Editing a nanobody against a metal-dependent transcriptional regulator

The nanobody covers a largely helical surface of a metal-dependent transcriptional regulator from Natrialbaceae, where many acidic side chains lie among hydrophobic ones.

Target sequence: MTDASQYLLVCYLAAEDGAESVSPGYVADELDRSPAVATETLQRLAEEGYLTYEPYDGATLTASGRETAAELYESYAVLATFFRDILELEDPEREAMALAGSVSTLVTERVADTLLETEDADSVDVPARQSTTENR

Starting nanobody: QVQLVQSGGGLVQAGGSLRLSCAASVRDSRILLMGWYRQAPGKQRELVADISILGVPSYADSGKGRFTISRDNAKNTVYLQMNRLKPEDTAVYYCHAFAYGRGGVDAWGQGTQVTVSS

In silico complex, binder last:
Amino acid sequence: MTDASQYLLVCYLAAEDGAESVSPGYVADELDRSPAVATETLQRLAEEGYLTYEPYDGATLTASGRETAAELYESYAVLATFFRDILELEDPEREAMALAGSVSTLVTERVADTLLETEDADSVDVPARQSTTENR
Amino acid sequence: QVQLVQSGGGLVQAGGSLRLSCAASVRDSRILLMGWYRQAPGKQRELVADISILGVPSYADSGKGRFTISRDNAKNTVYLQMNRLKPEDTAVYYCHAFAYGRGGVDAWGQGTQVTVSS
């Protein structure tokens, strides 16, 4: 399964960091792809209208591509937070990137709700620590 | 929409400390992540640290061990304590927040200059 979503998301994240465009080399490094595969994928996404791509200028999201990438980013940010806070994974961003485009809106909403509900529970007064020594 | 107002920053000698703060409006109470980025002259903006709504921090290597991020959810405010500052830390520091909702809504603060003299 080719996951164009990861490419769009990398472009979106770079734009948030102030980049005007991204090179195939940058994308290849971020996604652990060969430069040739990254170039081919960026060219295909440009042909499909998600970005503009010029070999010497790199890739820039179109309005359509940015809209799609923003939705991917919302799921990515929620999942990465969940993986970090709840599941305590070593590389939550990598795991969230791997799932880009594969997680439904409903699942994203339920994960976000879990984070909000956990924060509410953590605001409850927690009793002083007591050893509950059940050595079983 | 989330509005971010930064305070702190300024000029400090190398080895000194500064504390940055950034308050978010409460118009969107679904702020799942807050953090700090910085941009030095001629460089891309880079992540410094972020912290989730549950208080779980993450740090970039550049400030690891010297910087501490913290968050007060009741005030929707994030803080960055920067110790043992180096001239290389000189940059404009930007507050960032991710508010969960439709369309991947991000908010950015106005930026505050941090200058570390040698």

Numbering runs sequentially along each chain rather than following an antibody scheme. Structures and outcomes alike are computed, not measured. Each variant edits the running best, which begins as the starting nanobody.

1. Suppose you could order S58N+D106H: would it bind better or worse than the running best? Prediction: neither, it is about the same. In CDR3, histidine removes the acidic D106 from beside target E16 and hydrogen-bonds to target Y12. CDR2 position 58 only grazes target R84 either way. The chemistry looks favorable but brings no clear gain, so neither edit is kept.

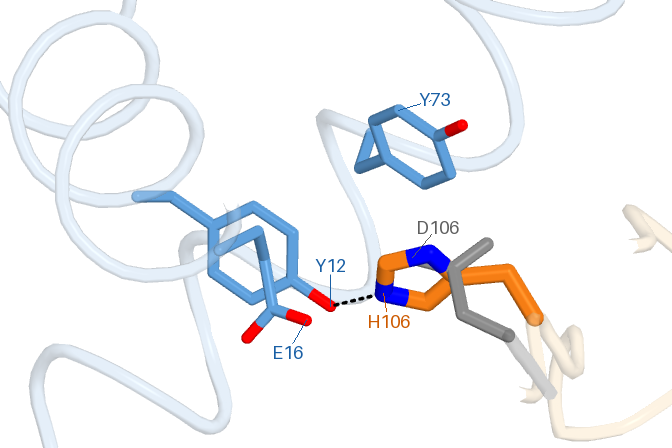
D106H near target Y12, E16 and Y73, with the old side chain gray, the new one orange and target residues blue. These views use one predicted model apiece and draw its polar contacts as dashes; the description keeps to bonds found in a majority of the models.

2. Where does V56Y+Y100Q+D106Y land relative to the running best? Prediction: far below it, with no reliable placement on the target. V56 in CDR2 normally rests against target R84 and D85, while Y100 in CDR3 covers target E74, V78, T108, E109 and A112. Losing that broad ring may hurt, though either new tyrosine could also crowd the interface.

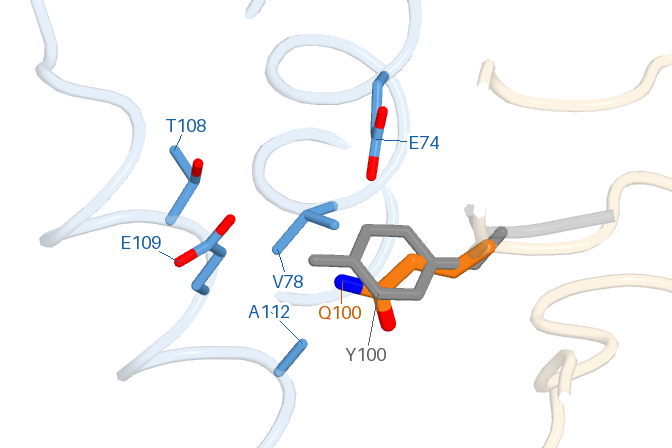
Y100Q with target E74, V78, T108, E109 and A112.

3. Is binding worse or better with S52N+L54F+Y100F? Prediction: much worse, and the complex is uncertain. In CDR2, S52 ordinarily hydrogen-bonds to target D85, and L54 lies against target D85, T118 and E119. Both grow while position 100 loses its hydroxyl, and the effects cannot be separated.

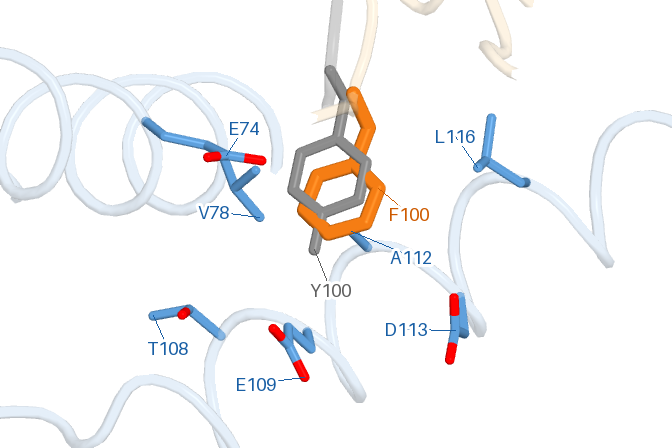
Y100F with target E74, V78, T108 and A112.

4. Would an order for R30P+G103R get you a better or worse binder? Prediction: far worse, with no dependable docking. R30 in CDR1 leans on target L116, and the backbone of G103 in CDR3 hydrogen-bonds to target E74. Adding proline and removing glycine both restrict the backbone, which may distort these loops.

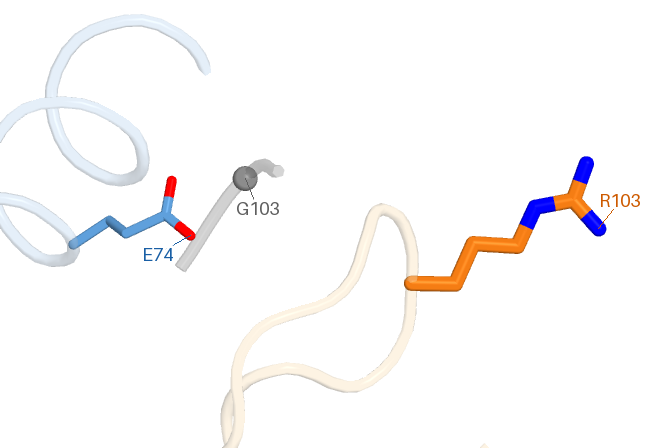
G103R near target E74, overlaid on the earlier pose.

5. Where does I51E+H96V+F98N fall against the running best? Prediction: far below it, without a credible binding mode. I51 in CDR2 and H96 in CDR3 hardly reach the target, but F98 sits on target Y73, E74, A77 and V78. A small polar asparagine is probably a poor cover for that patch, although the other edits may contribute.

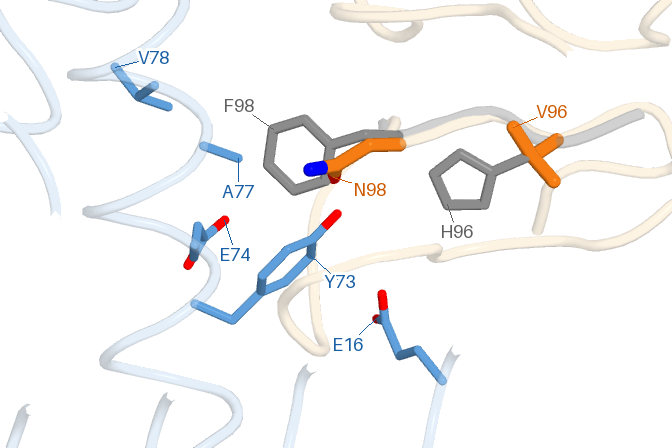
F98N and H96V near target E16, Y73, E74, A77 and V78, overlaid on the earlier pose.

6. Does R30K+I51F+F98D make binding worse or better? Prediction: much worse, with placement again unresolved. Lysine keeps the charge at 30 and position 51 gains bulk. Aspartate at 98 is a plausible culprit, since it replaces the ring with a negative charge that would sit near target E74.

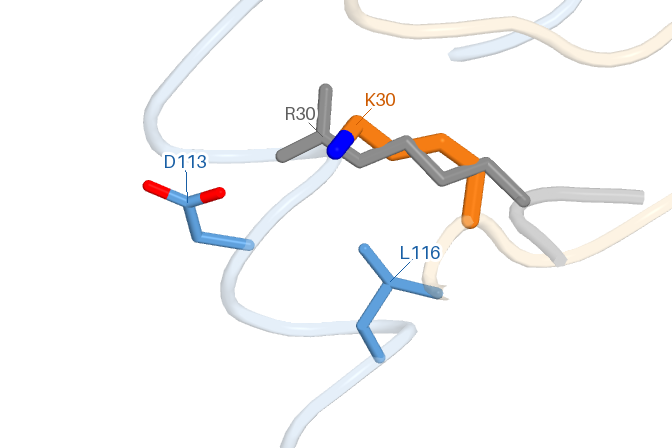
R30K near target D113 and L116, overlaid on the earlier pose.

7. If you order L33I+I53L+D106H, should you expect better or worse binding? Prediction: better; binding improves. In CDR2, L53 keeps the contact with target E119, reaches target L115 and adds a backbone hydrogen bond to target D85. H106 again bonds to target Y12, while I33 in CDR1 only brushes target T81 and R84. Binder L32 shifts from target L116 to V78. A closer CDR2 fit may explain the gain, though no edit is isolated. This becomes the running best.

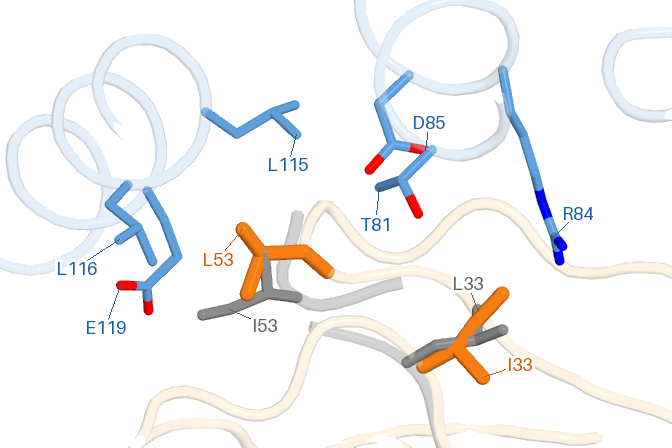
I53L and L33I with target T81, R84, D85, L115 and E119.

8. Where does L54S+G103R stand against the running best? Prediction: far below it. Serine adds a hydrogen bond to target D85 but gives up leucine's contacts with target T118 and E119, and binder L53 leaves target L115. Position 103 scarcely meets target E74 either way. The new bond apparently cannot repay the lost packing, though the arginine may also cost something.

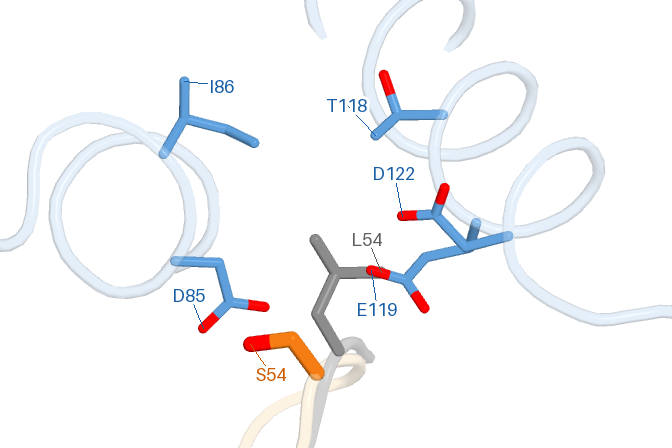
L54S with target D85, T118 and E119.

9. Is binding worse or better with V56I+G103D? Prediction: much worse. I56 preserves valine's contacts with target R84 and D85, while D103 loses a faint touch on target E74. These small changes do not explain the drop, although an added acid may be unwelcome near this acidic surface.

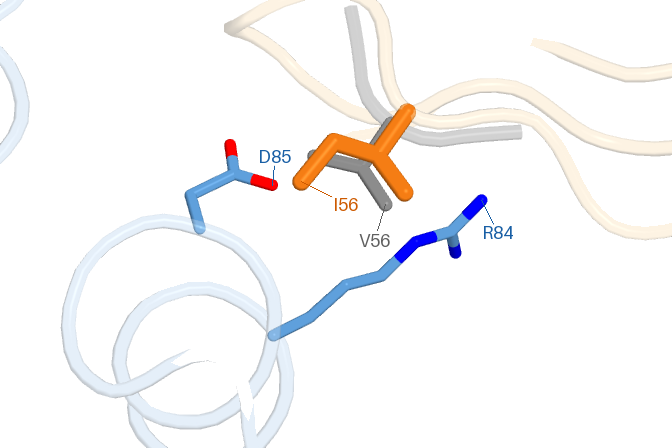
V56I with target R84 and D85.

10. Considering an order for L32R+D50N+F98W, would you expect better or worse binding? Prediction: far worse, with no trustworthy complex. Arginine brings charge to the CDR1 position that touches hydrophobic target V78. Asparagine cannot keep the salt bridge from D50 in CDR2 to target R84, and tryptophan enlarges the ring at 98. Any of these could be responsible.

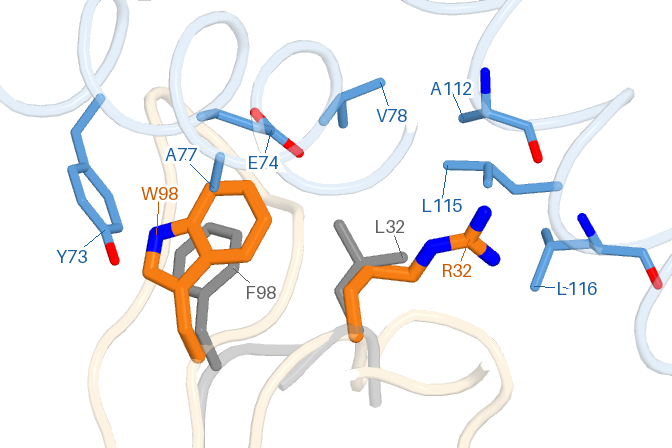
F98W and L32R near target Y73, A77, V78 and L115, overlaid on the earlier pose.

11. Where does I51M+S52A land relative to the running best? Prediction: far below it, and its position on the target is unclear. Alanine lacks the hydroxyl that S52 offers target D85. That loss is a reasonable suspect, but methionine at 51 could also disturb the loop.

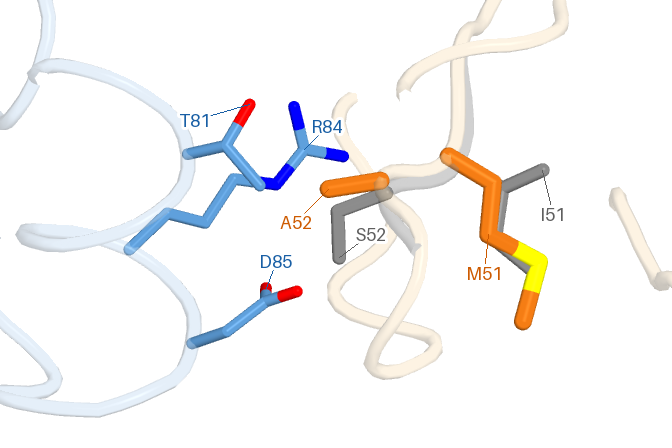
S52A and I51M near target T81, R84 and D85, overlaid on the earlier pose.

12. Does binding get worse or better with S52I+G103L? Prediction: much worse, with no convincing docking. Isoleucine puts nonpolar bulk where serine fits against target R84 and bonds to D85. Larger and smaller replacements have both accompanied losses, suggesting that serine suits this spot, though it is never edited alone.

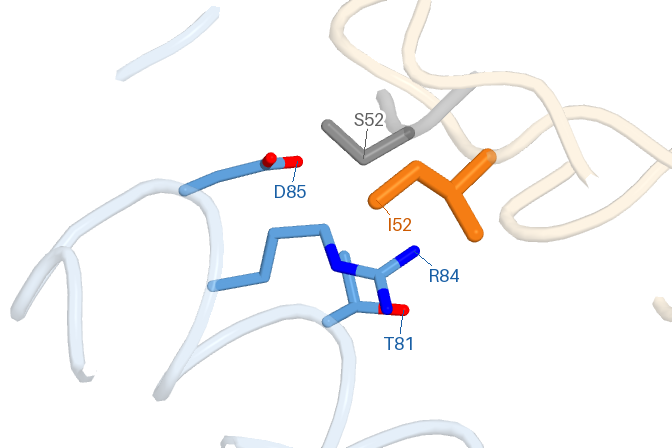
S52I with target T81, R84 and D85.

13. Would ordering S29L+S58N give you better or worse binding? Prediction: better. CDR1 position 29 has no stable target contact before or after, and N58 still only skims target R84. Elsewhere, binder L32 gains target L115, F98 gains V78 and R45 gains D17, while some contacts of binder D50, V56 and Y100 fade. The benefit may be indirect, as the edited residues' own contacts do not explain it. Both edits are carried forward.

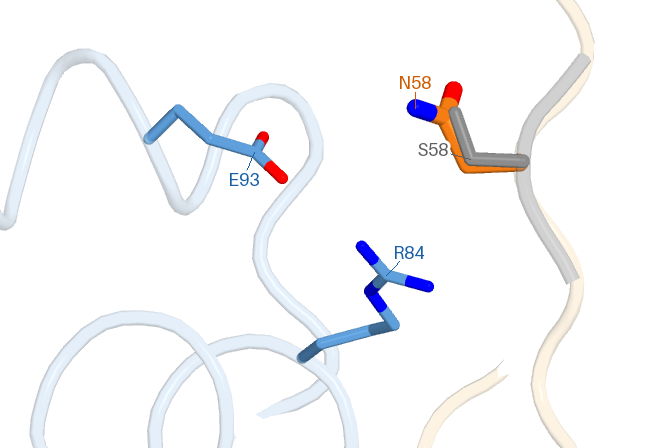
S58N near target R84 and E93.

14. Where does L32V+I51V sit relative to the running best? Prediction: below it. L32 spans target V78, L115 and L116, whereas the shorter valine rests on target T81 instead. Position 51 remains marginal, but binder L53 and L54 lose their backbone bonds to target D85. Leucine's reach probably matters, though I51V may share in loosening CDR2.

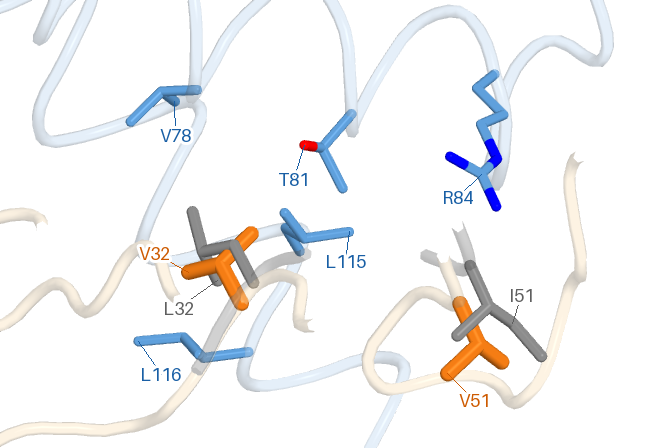
L32V and I51V with target V78, T81, R84, L115 and L116.

15. Is binding worse or better with I51Q+P57Y+Y100F? Prediction: much worse, with no settled placement. I51 and P57 have only glancing contact with target R84, so replacing them may act through the shape of CDR2. Y100, against target V78, T108 and A112, again loses its hydroxyl alongside other edits, leaving that group's importance uncertain.

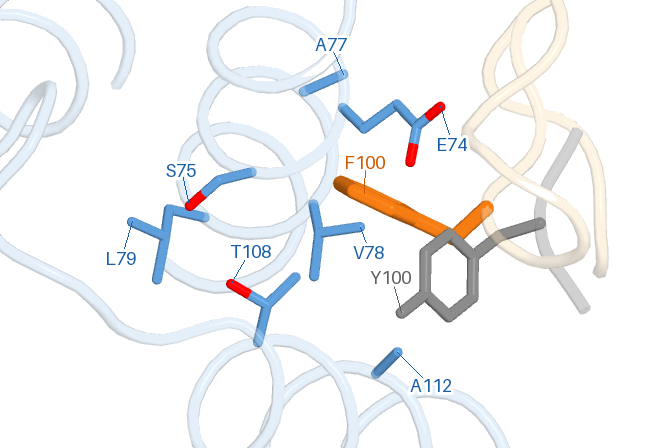
Y100F near target V78, T108 and A112, overlaid on the earlier pose.

16. Weighing an order for D50E+L54P+G104D, do you expect better or worse binding? Prediction: far worse, with no reliable complex. Glutamate lengthens an acid that pairs with target R84 but also lies near target E93. Proline removes the backbone NH at 54, whose backbone bonds to target D85. Aspartate adds negative charge where CDR3's G104 bonds to target E74. Each could be disruptive.

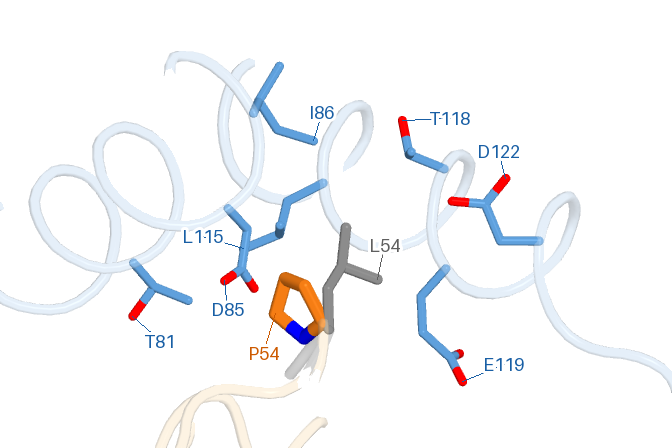
L54P near target D85, L115 and E119, overlaid on the earlier pose.

The best design overall is variant 13, carrying S29L+L33I+I53L+S58N+D106H. It is predicted to bind far better than the start, with moderate confidence in the modelled interface.

Final sequence: QVQLVQSGGGLVQAGGSLRLSCAASVRDLRILIMGWYRQAPGKQRELVADISLLGVPNYADSGKGRFTISRDNAKNTVYLQMNRLKPEDTAVYYCHAFAYGRGGVHAWGQGTQVTVSS

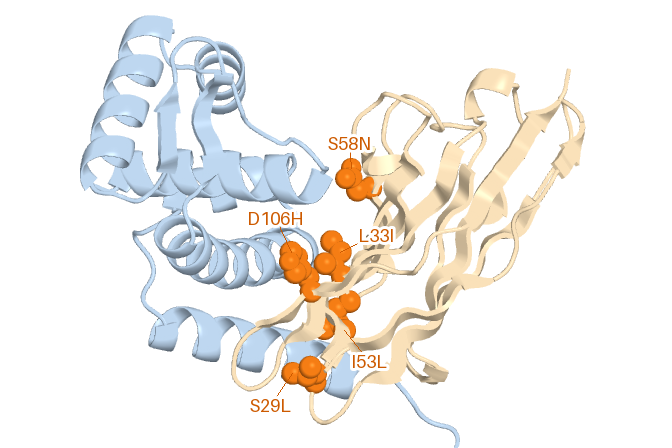
The final complex, with the target pale blue, the binder pale orange and side chains that differ from the start as orange spheres.

What does this target want? Because every variant combines edits, the preferences are inferences. The predictions favor hydrophobic coverage of the helices: leucine at binder 32 for target V78, L115 and L116, leucines at 53 and 54 toward target E119, and aromatic F98 and Y100 over the surface around target A77, V78 and A112.

They also favor closely fitted polar partners. Binder D50 pairs with target R84, the small S52 bonds to target D85, and the CDR2 backbone engages both. Binder H106 bonds to target Y12 without placing an acid beside E16, and binder R30 forms salt bridges with target E119 and D120 in the final model.

The predictions argue against shortening the leucines at binder 32 and 54, replacing the ring at 98, removing the hydroxyl at 52 or adding acids to CDR3 near target E74. Even lightly contacting positions deserve care, since every variant that edits binder I51 or G103 is predicted to bind worse.